Substitutions in a minibinder against an antibiotic biosynthesis monooxygenase

The starting design was a 67-residue minibinder that laid two helices against its target, an antibiotic biosynthesis monooxygenase from Nitrososphaerota. All structures and binding effects described here were computed and would need testing by experiment.

Target sequence: MFVAIVEIVLKDEKKDDFKTWITDSNKTLSKFDGFVSRRLLESRDGGNRIMVEFKDMESFQKMHSSPEHSKFASEIGQFMAQPPQRNFFQVVAE

Starting binder sequence: SLEEIFIISDKLENLIFKIYFALRDYYEKKIKNKKLKKKKYEKVQKFKAILLKLFSIFVQKLLKAAQ

On the binder's first helix, Phe6 sat among target Phe2, Met57, Phe60 and Phe88, while Asp10, Glu13 and Asn14 gathered around target Arg86. Further along, Phe17 lay against target Ala73, Ile76 and Pro84, and Phe21 and Arg24 met the target loop running from Met80. The second helix, from Lys48 to Leu63, followed the target's helical surface between Ser74 and Gln61.

Round 1 made the mutant Lys48→Phe, and predicted binding was enhanced. The lysine had hydrogen-bonded to the backbone of target Ala73, whereas the ring packed against both Ala73 and Ser74, suggesting that these small residues offered a shelf for a flat side chain. This variant became the baseline, the best design so far and the parent of the next.

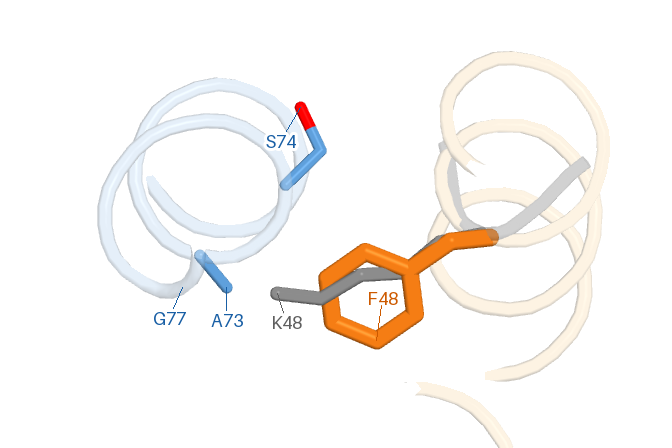
Lys48→Phe, with the old side chain in gray, the new in orange, and target Ala73, Ser74 and Gly77 in blue. Here and below, any dashes link polar atoms that lie close in one sampled model; the text follows the consensus of the predictions, so the two can differ.

In round 2, the computed effect of Leu2→Ile was neutral. Near the tip of the first helix, leucine had rested on target Met57 and Glu58, while isoleucine only grazed Met57. That packing appeared dispensable, and the baseline stood.

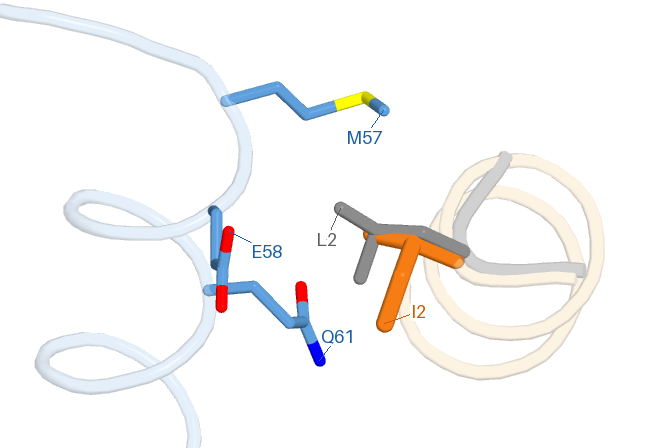
Leu2→Ile beside target Met57, Glu58 and Gln61.

Once round 3 had placed Ala49→Thr, Phe55→Tyr and Ser56→Thr in the second helix, the binder was predicted to bind more tightly. Thr49 reached target Ser74 better than alanine had, and Thr56 traded a backbone hydrogen bond for packing on target Ser65 and Ser66, although Tyr55 drew away from target His64. No single substitution could be credited, and all three were carried forward.

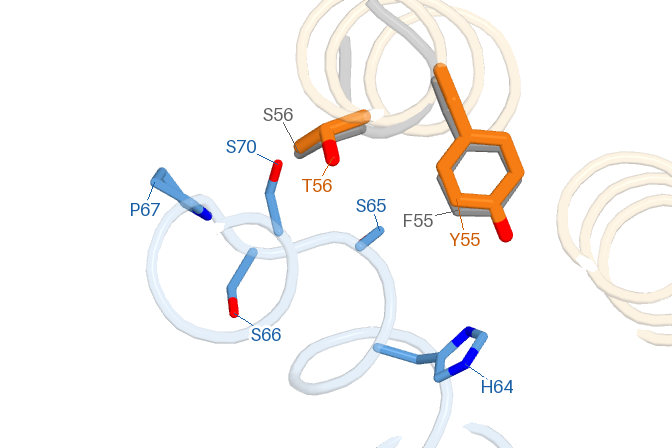
Ser56→Thr and Phe55→Tyr beside target His64, Ser65 and Ser66.

Following Phe6→Leu, Gln45→Leu and Phe48→Gln in round 4, the binder was expected to bind about as tightly as the baseline. Leu6 kept the ring's partners and added target Gln61, Leu45 lost a hydrogen bond to the target Ser74 backbone, and Gln48 only brushed the shelf. Gains and losses may have cancelled, and none of the substitutions was kept.

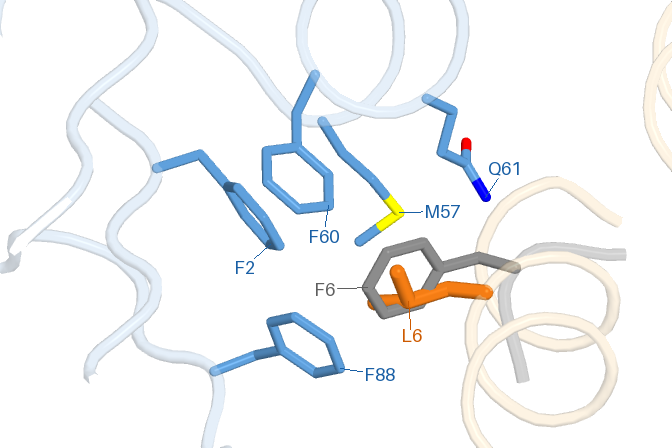
Phe6→Leu among target Phe2, Met57, Phe60, Gln61 and Phe88.

Round 5 made the mutant Asn14→Asp, and predicted binding was preserved. Despite its complementary charge, aspartate scarcely reached target Arg86, to which asparagine had hydrogen-bonded. The bond seemed to matter little, and Asn14 stayed.

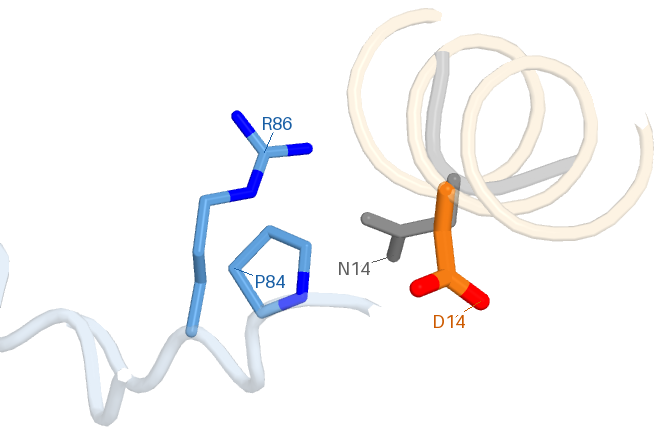
Asn14→Asp near target Pro84 and Arg86.

In round 6, the modelled effect of Phe6→Leu, Phe21→Ile and Phe48→Trp was detrimental, and the set was dropped. Leu6 and Trp48 retained their predecessors' partners, but the smaller Ile21 lost target Met80 and Ala81. Poorer coverage of the loop was a plausible cause, though not an isolated one.

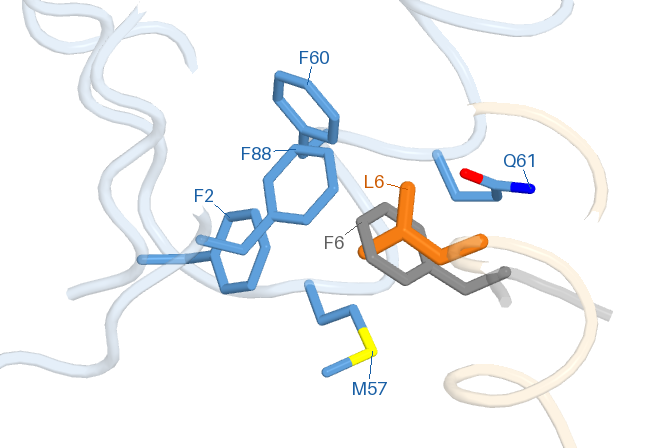
Phe6→Leu surrounded by target Phe2, Met57, Phe60, Gln61 and Phe88.

With Glu13→Asp, Gln45→Asn and Leu63→Ser in place for round 7, the binder was predicted to bind far more loosely. Asp13 kept the salt bridge to target Arg86 but lost hydrogen bonds to target His64 and His69. Asn45 let go of target Ser74 and Gln78, and Ser63 of target Gln61. Every side chain had been shortened, so lost reach probably explained the result. The variant was discarded.

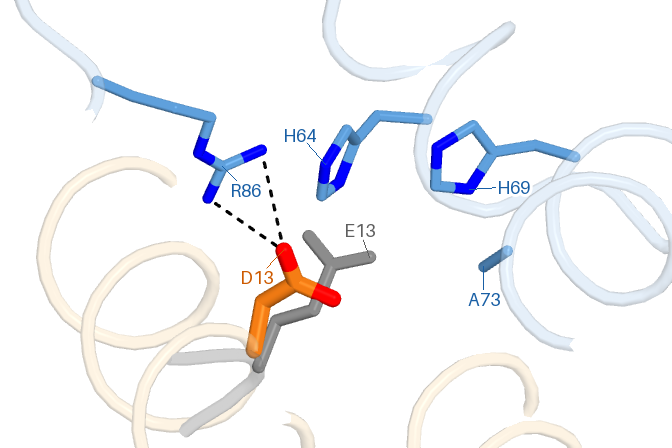
Glu13→Asp beside target His64, His69 and Arg86.

Following Phe21→His, Arg24→Trp and Thr49→Ser in round 8, the binder was expected to bind less tightly. His21 lost target Ala81, Trp24 did not replace arginine's hydrogen bonds to the target backbone at Gly77 and Met80, and Ser49 hardly met target Ser74. Any of these losses could have contributed, and the baseline was retained.

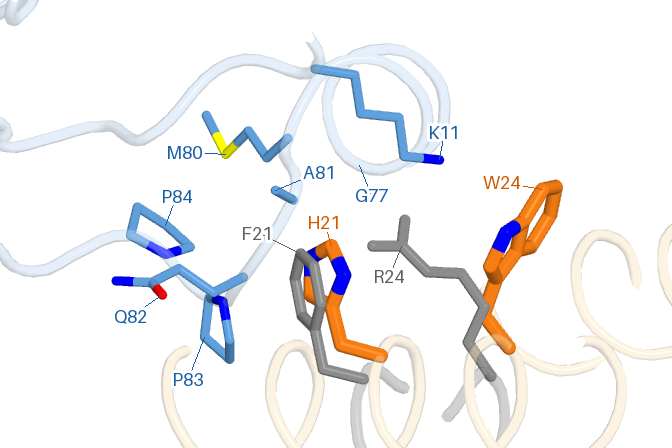
Phe21→His and Arg24→Trp near target Lys11, Gly77 and Met80 to Pro84.

Round 9 made the mutant Phe48→Ser, and computed binding was diminished. Serine made no lasting contact where the ring had covered target Ala73 and Ser74, and binder Phe17 also slipped off Ala73. This supported the value of packing on the shelf, and Phe48 remained.

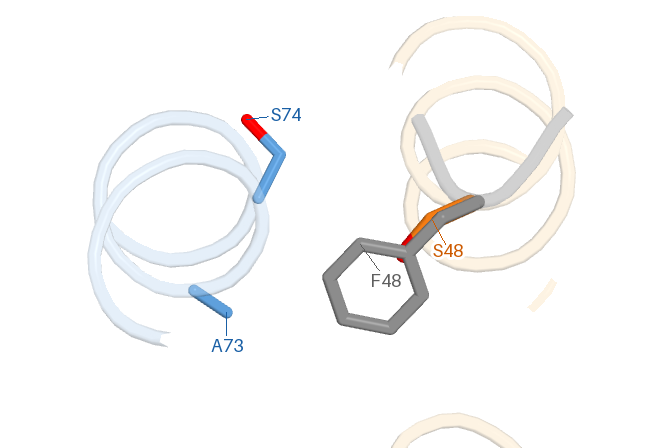
Phe48→Ser opposite target Ala73 and Ser74.

In round 10, the predicted effect of Phe21→Met was strongly detrimental. Methionine still touched target Met80, Gln82 and Pro83 but lost Ala81, and binder Ser9 lost a hydrogen bond to target Gln61. These were modest changes for so large a penalty, which suggested that the loop needed a broad, rigid ring as well as hydrophobicity. Phe21 was kept.

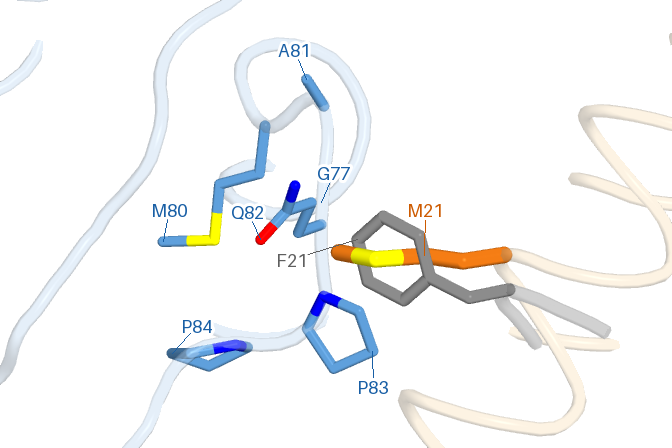
Phe21→Met against target Gly77 and Met80 to Pro84.

Once Leu2→Asp was introduced in round 11, the binder was modelled to bind much as before. Packing on target Met57 and Glu58 gave way to a negative charge near Glu58, a potential repulsion that the helix tip apparently tolerated. The baseline did not change.

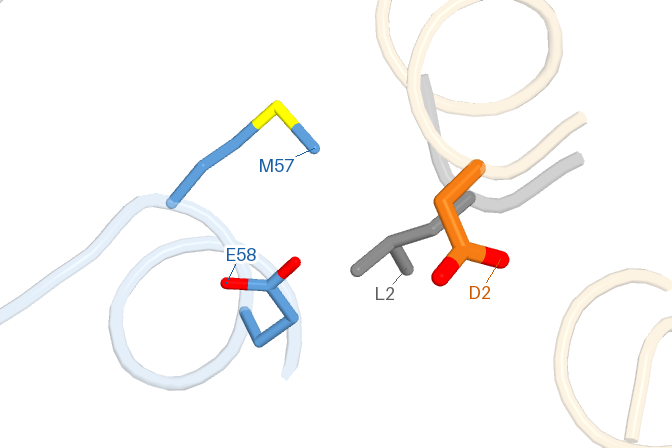
Leu2→Asp near target Met57 and Glu58.

Following Glu13→Phe in round 12, the binder was expected to bind more tightly. Glutamate's hydrogen bonds and salt bridge were replaced by packing against target His64, His69, Ala73 and Arg86, and binder Tyr55 now packed on and hydrogen-bonded to His64. Histidine and arginine have flat faces that can suit an aromatic ring, which may also have been cheaper to bury than a charge. Phe13 joined the baseline.

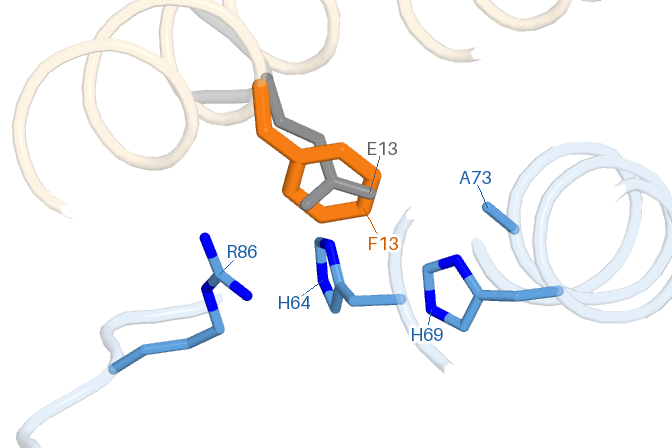
Glu13→Phe among target His64, His69, Ala73 and Arg86.

Round 13 made the mutant Glu3→Asp, and predicted binding was preserved. The shorter side chain largely withdrew from target Met57, again suggesting that this end of the helix contributed little. Glu3 stayed.

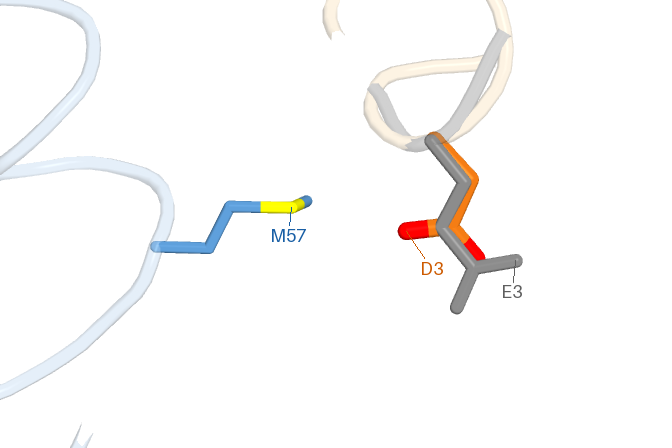
Glu3→Asp beside target Met57.

In round 14, the computed effect of Asp10→Gln was neutral. Glutamine remained on target Phe88 and exchanged the salt bridge with target Arg86 for hydrogen bonds to Arg86 and His64. The trade appeared even and was not carried forward.

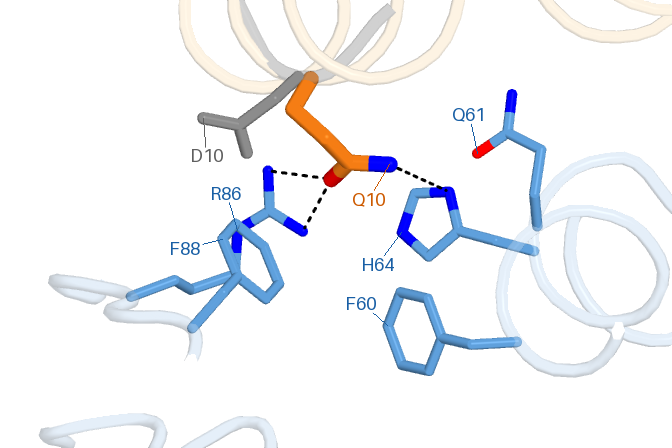
Asp10→Gln near target His64, Arg86 and Phe88.

With Leu2→Ile, Tyr20→His and Tyr41→Leu in place for round 15, the binder was predicted to bind more tightly. Position 2 remained marginal, His20 gave up tyrosine's contact with target Gly77, and neither residue at position 41 engaged the target steadily. Binder Phe21 picked up Gly77, but the contacts did not clearly explain the gain. All three substitutions entered the baseline.

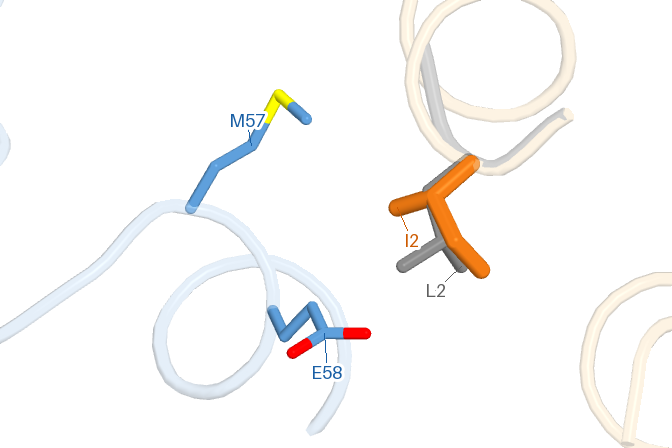
Leu2→Ile near target Met57 and Glu58.

Following the binder substitutions Lys11→Ala, Phe13→Glu and Leu52→Met in round 16, binding was expected to be far weaker. Position 11 had no stable contact either way, and Met52 shifted from target Ser74 to Ser70. Glu13 recovered its polar bonds, but most of the ring's packing vanished, as did the hold of Tyr55 on target His64. Given round 12, this reversal was the likeliest contributor. The set was rejected.

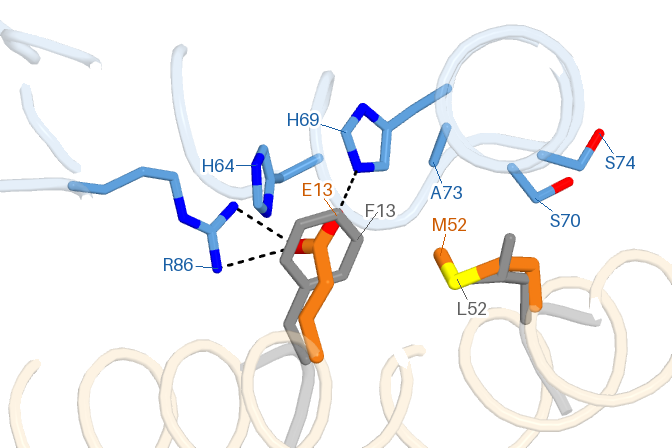
Phe13→Glu and Leu52→Met beside target His64, His69, Ser70, Ala73, Ser74 and Arg86.

Round 17 combined Asn14→Ile, Phe48→Ser and Tyr55→His, and modelled binding was preserved. Ser48 left the shelf and His55 only skimmed target His64, but Ile14 settled against target Arg86 and Thr49 regained target Ser74. Since Phe48→Ser alone had been unfavorable earlier, such gains may have compensated. The baseline stood.

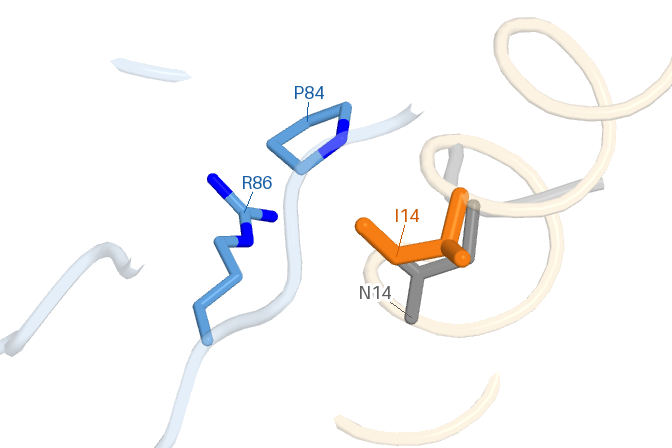
Asn14→Ile beside target Pro84 and Arg86.

In round 18, the predicted effect of Phe21→Lys, Arg24→Lys and Val59→Met was strongly detrimental. Phe21 and Arg24 had held target Gly77 and the adjoining loop, and Val59 had rested on target Ser65. The variant could not be placed reliably, so its contacts were unknown, although a penalty for losing Phe21 fitted the earlier rounds. It was discarded.

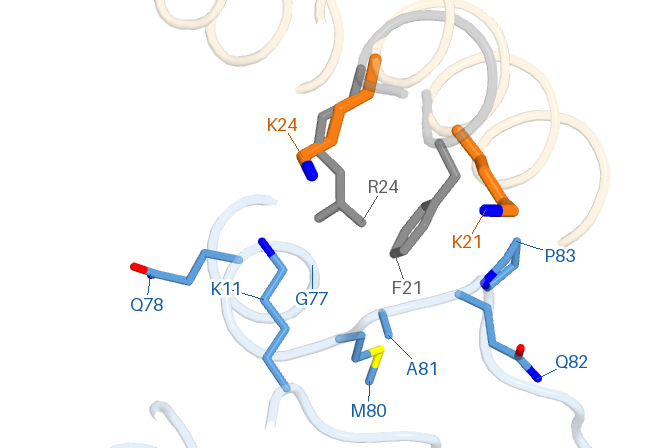
Phe21→Lys and Arg24→Lys, with the variant laid onto the earlier design's pose, near target Lys11, Gly77 and Met80 to Pro83.

The best design was therefore that of round 15, carrying Leu2→Ile, Glu13→Phe, Tyr20→His, Tyr41→Leu, Lys48→Phe, Ala49→Thr, Phe55→Tyr and Ser56→Thr. Its interface was modelled with confidence, and it was predicted to bind far better than the starting design.

Final binder sequence: SIEEIFIISDKLFNLIFKIHFALRDYYEKKIKNKKLKKKKLEKVQKFFTILLKLYTIFVQKLLKAAQ

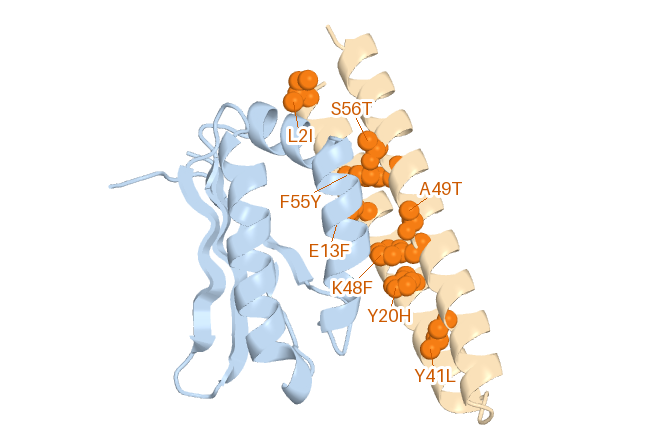
The final complex, with the target in pale blue, the binder in pale orange and side chains that differ from the start as orange spheres.

Against this target, the predictions favored phenylalanine at binder position 21, across the target loop from Met80 to Pro83, and at position 13, among target His64, His69 and Arg86. They also favored it at position 48, over target Ala73 and Ser74, although some combinations tolerated its loss. Around these rings, the preferred model kept hydrophobic packing from binder Phe6, Phe17, Leu52 and Leu63, hydrogen bonds from Arg24 and Gln45 to the target backbone, and the Thr49, Tyr55 and Thr56 group, none of which was tested alone.

Binder positions 2, 3, 10 and 14 accepted the single substitutions tried with little computed effect. The predictions argued against replacing Phe21, even with another hydrophobic residue, against returning an acidic side chain to position 13, and against shortening several side chains that reached the target at once.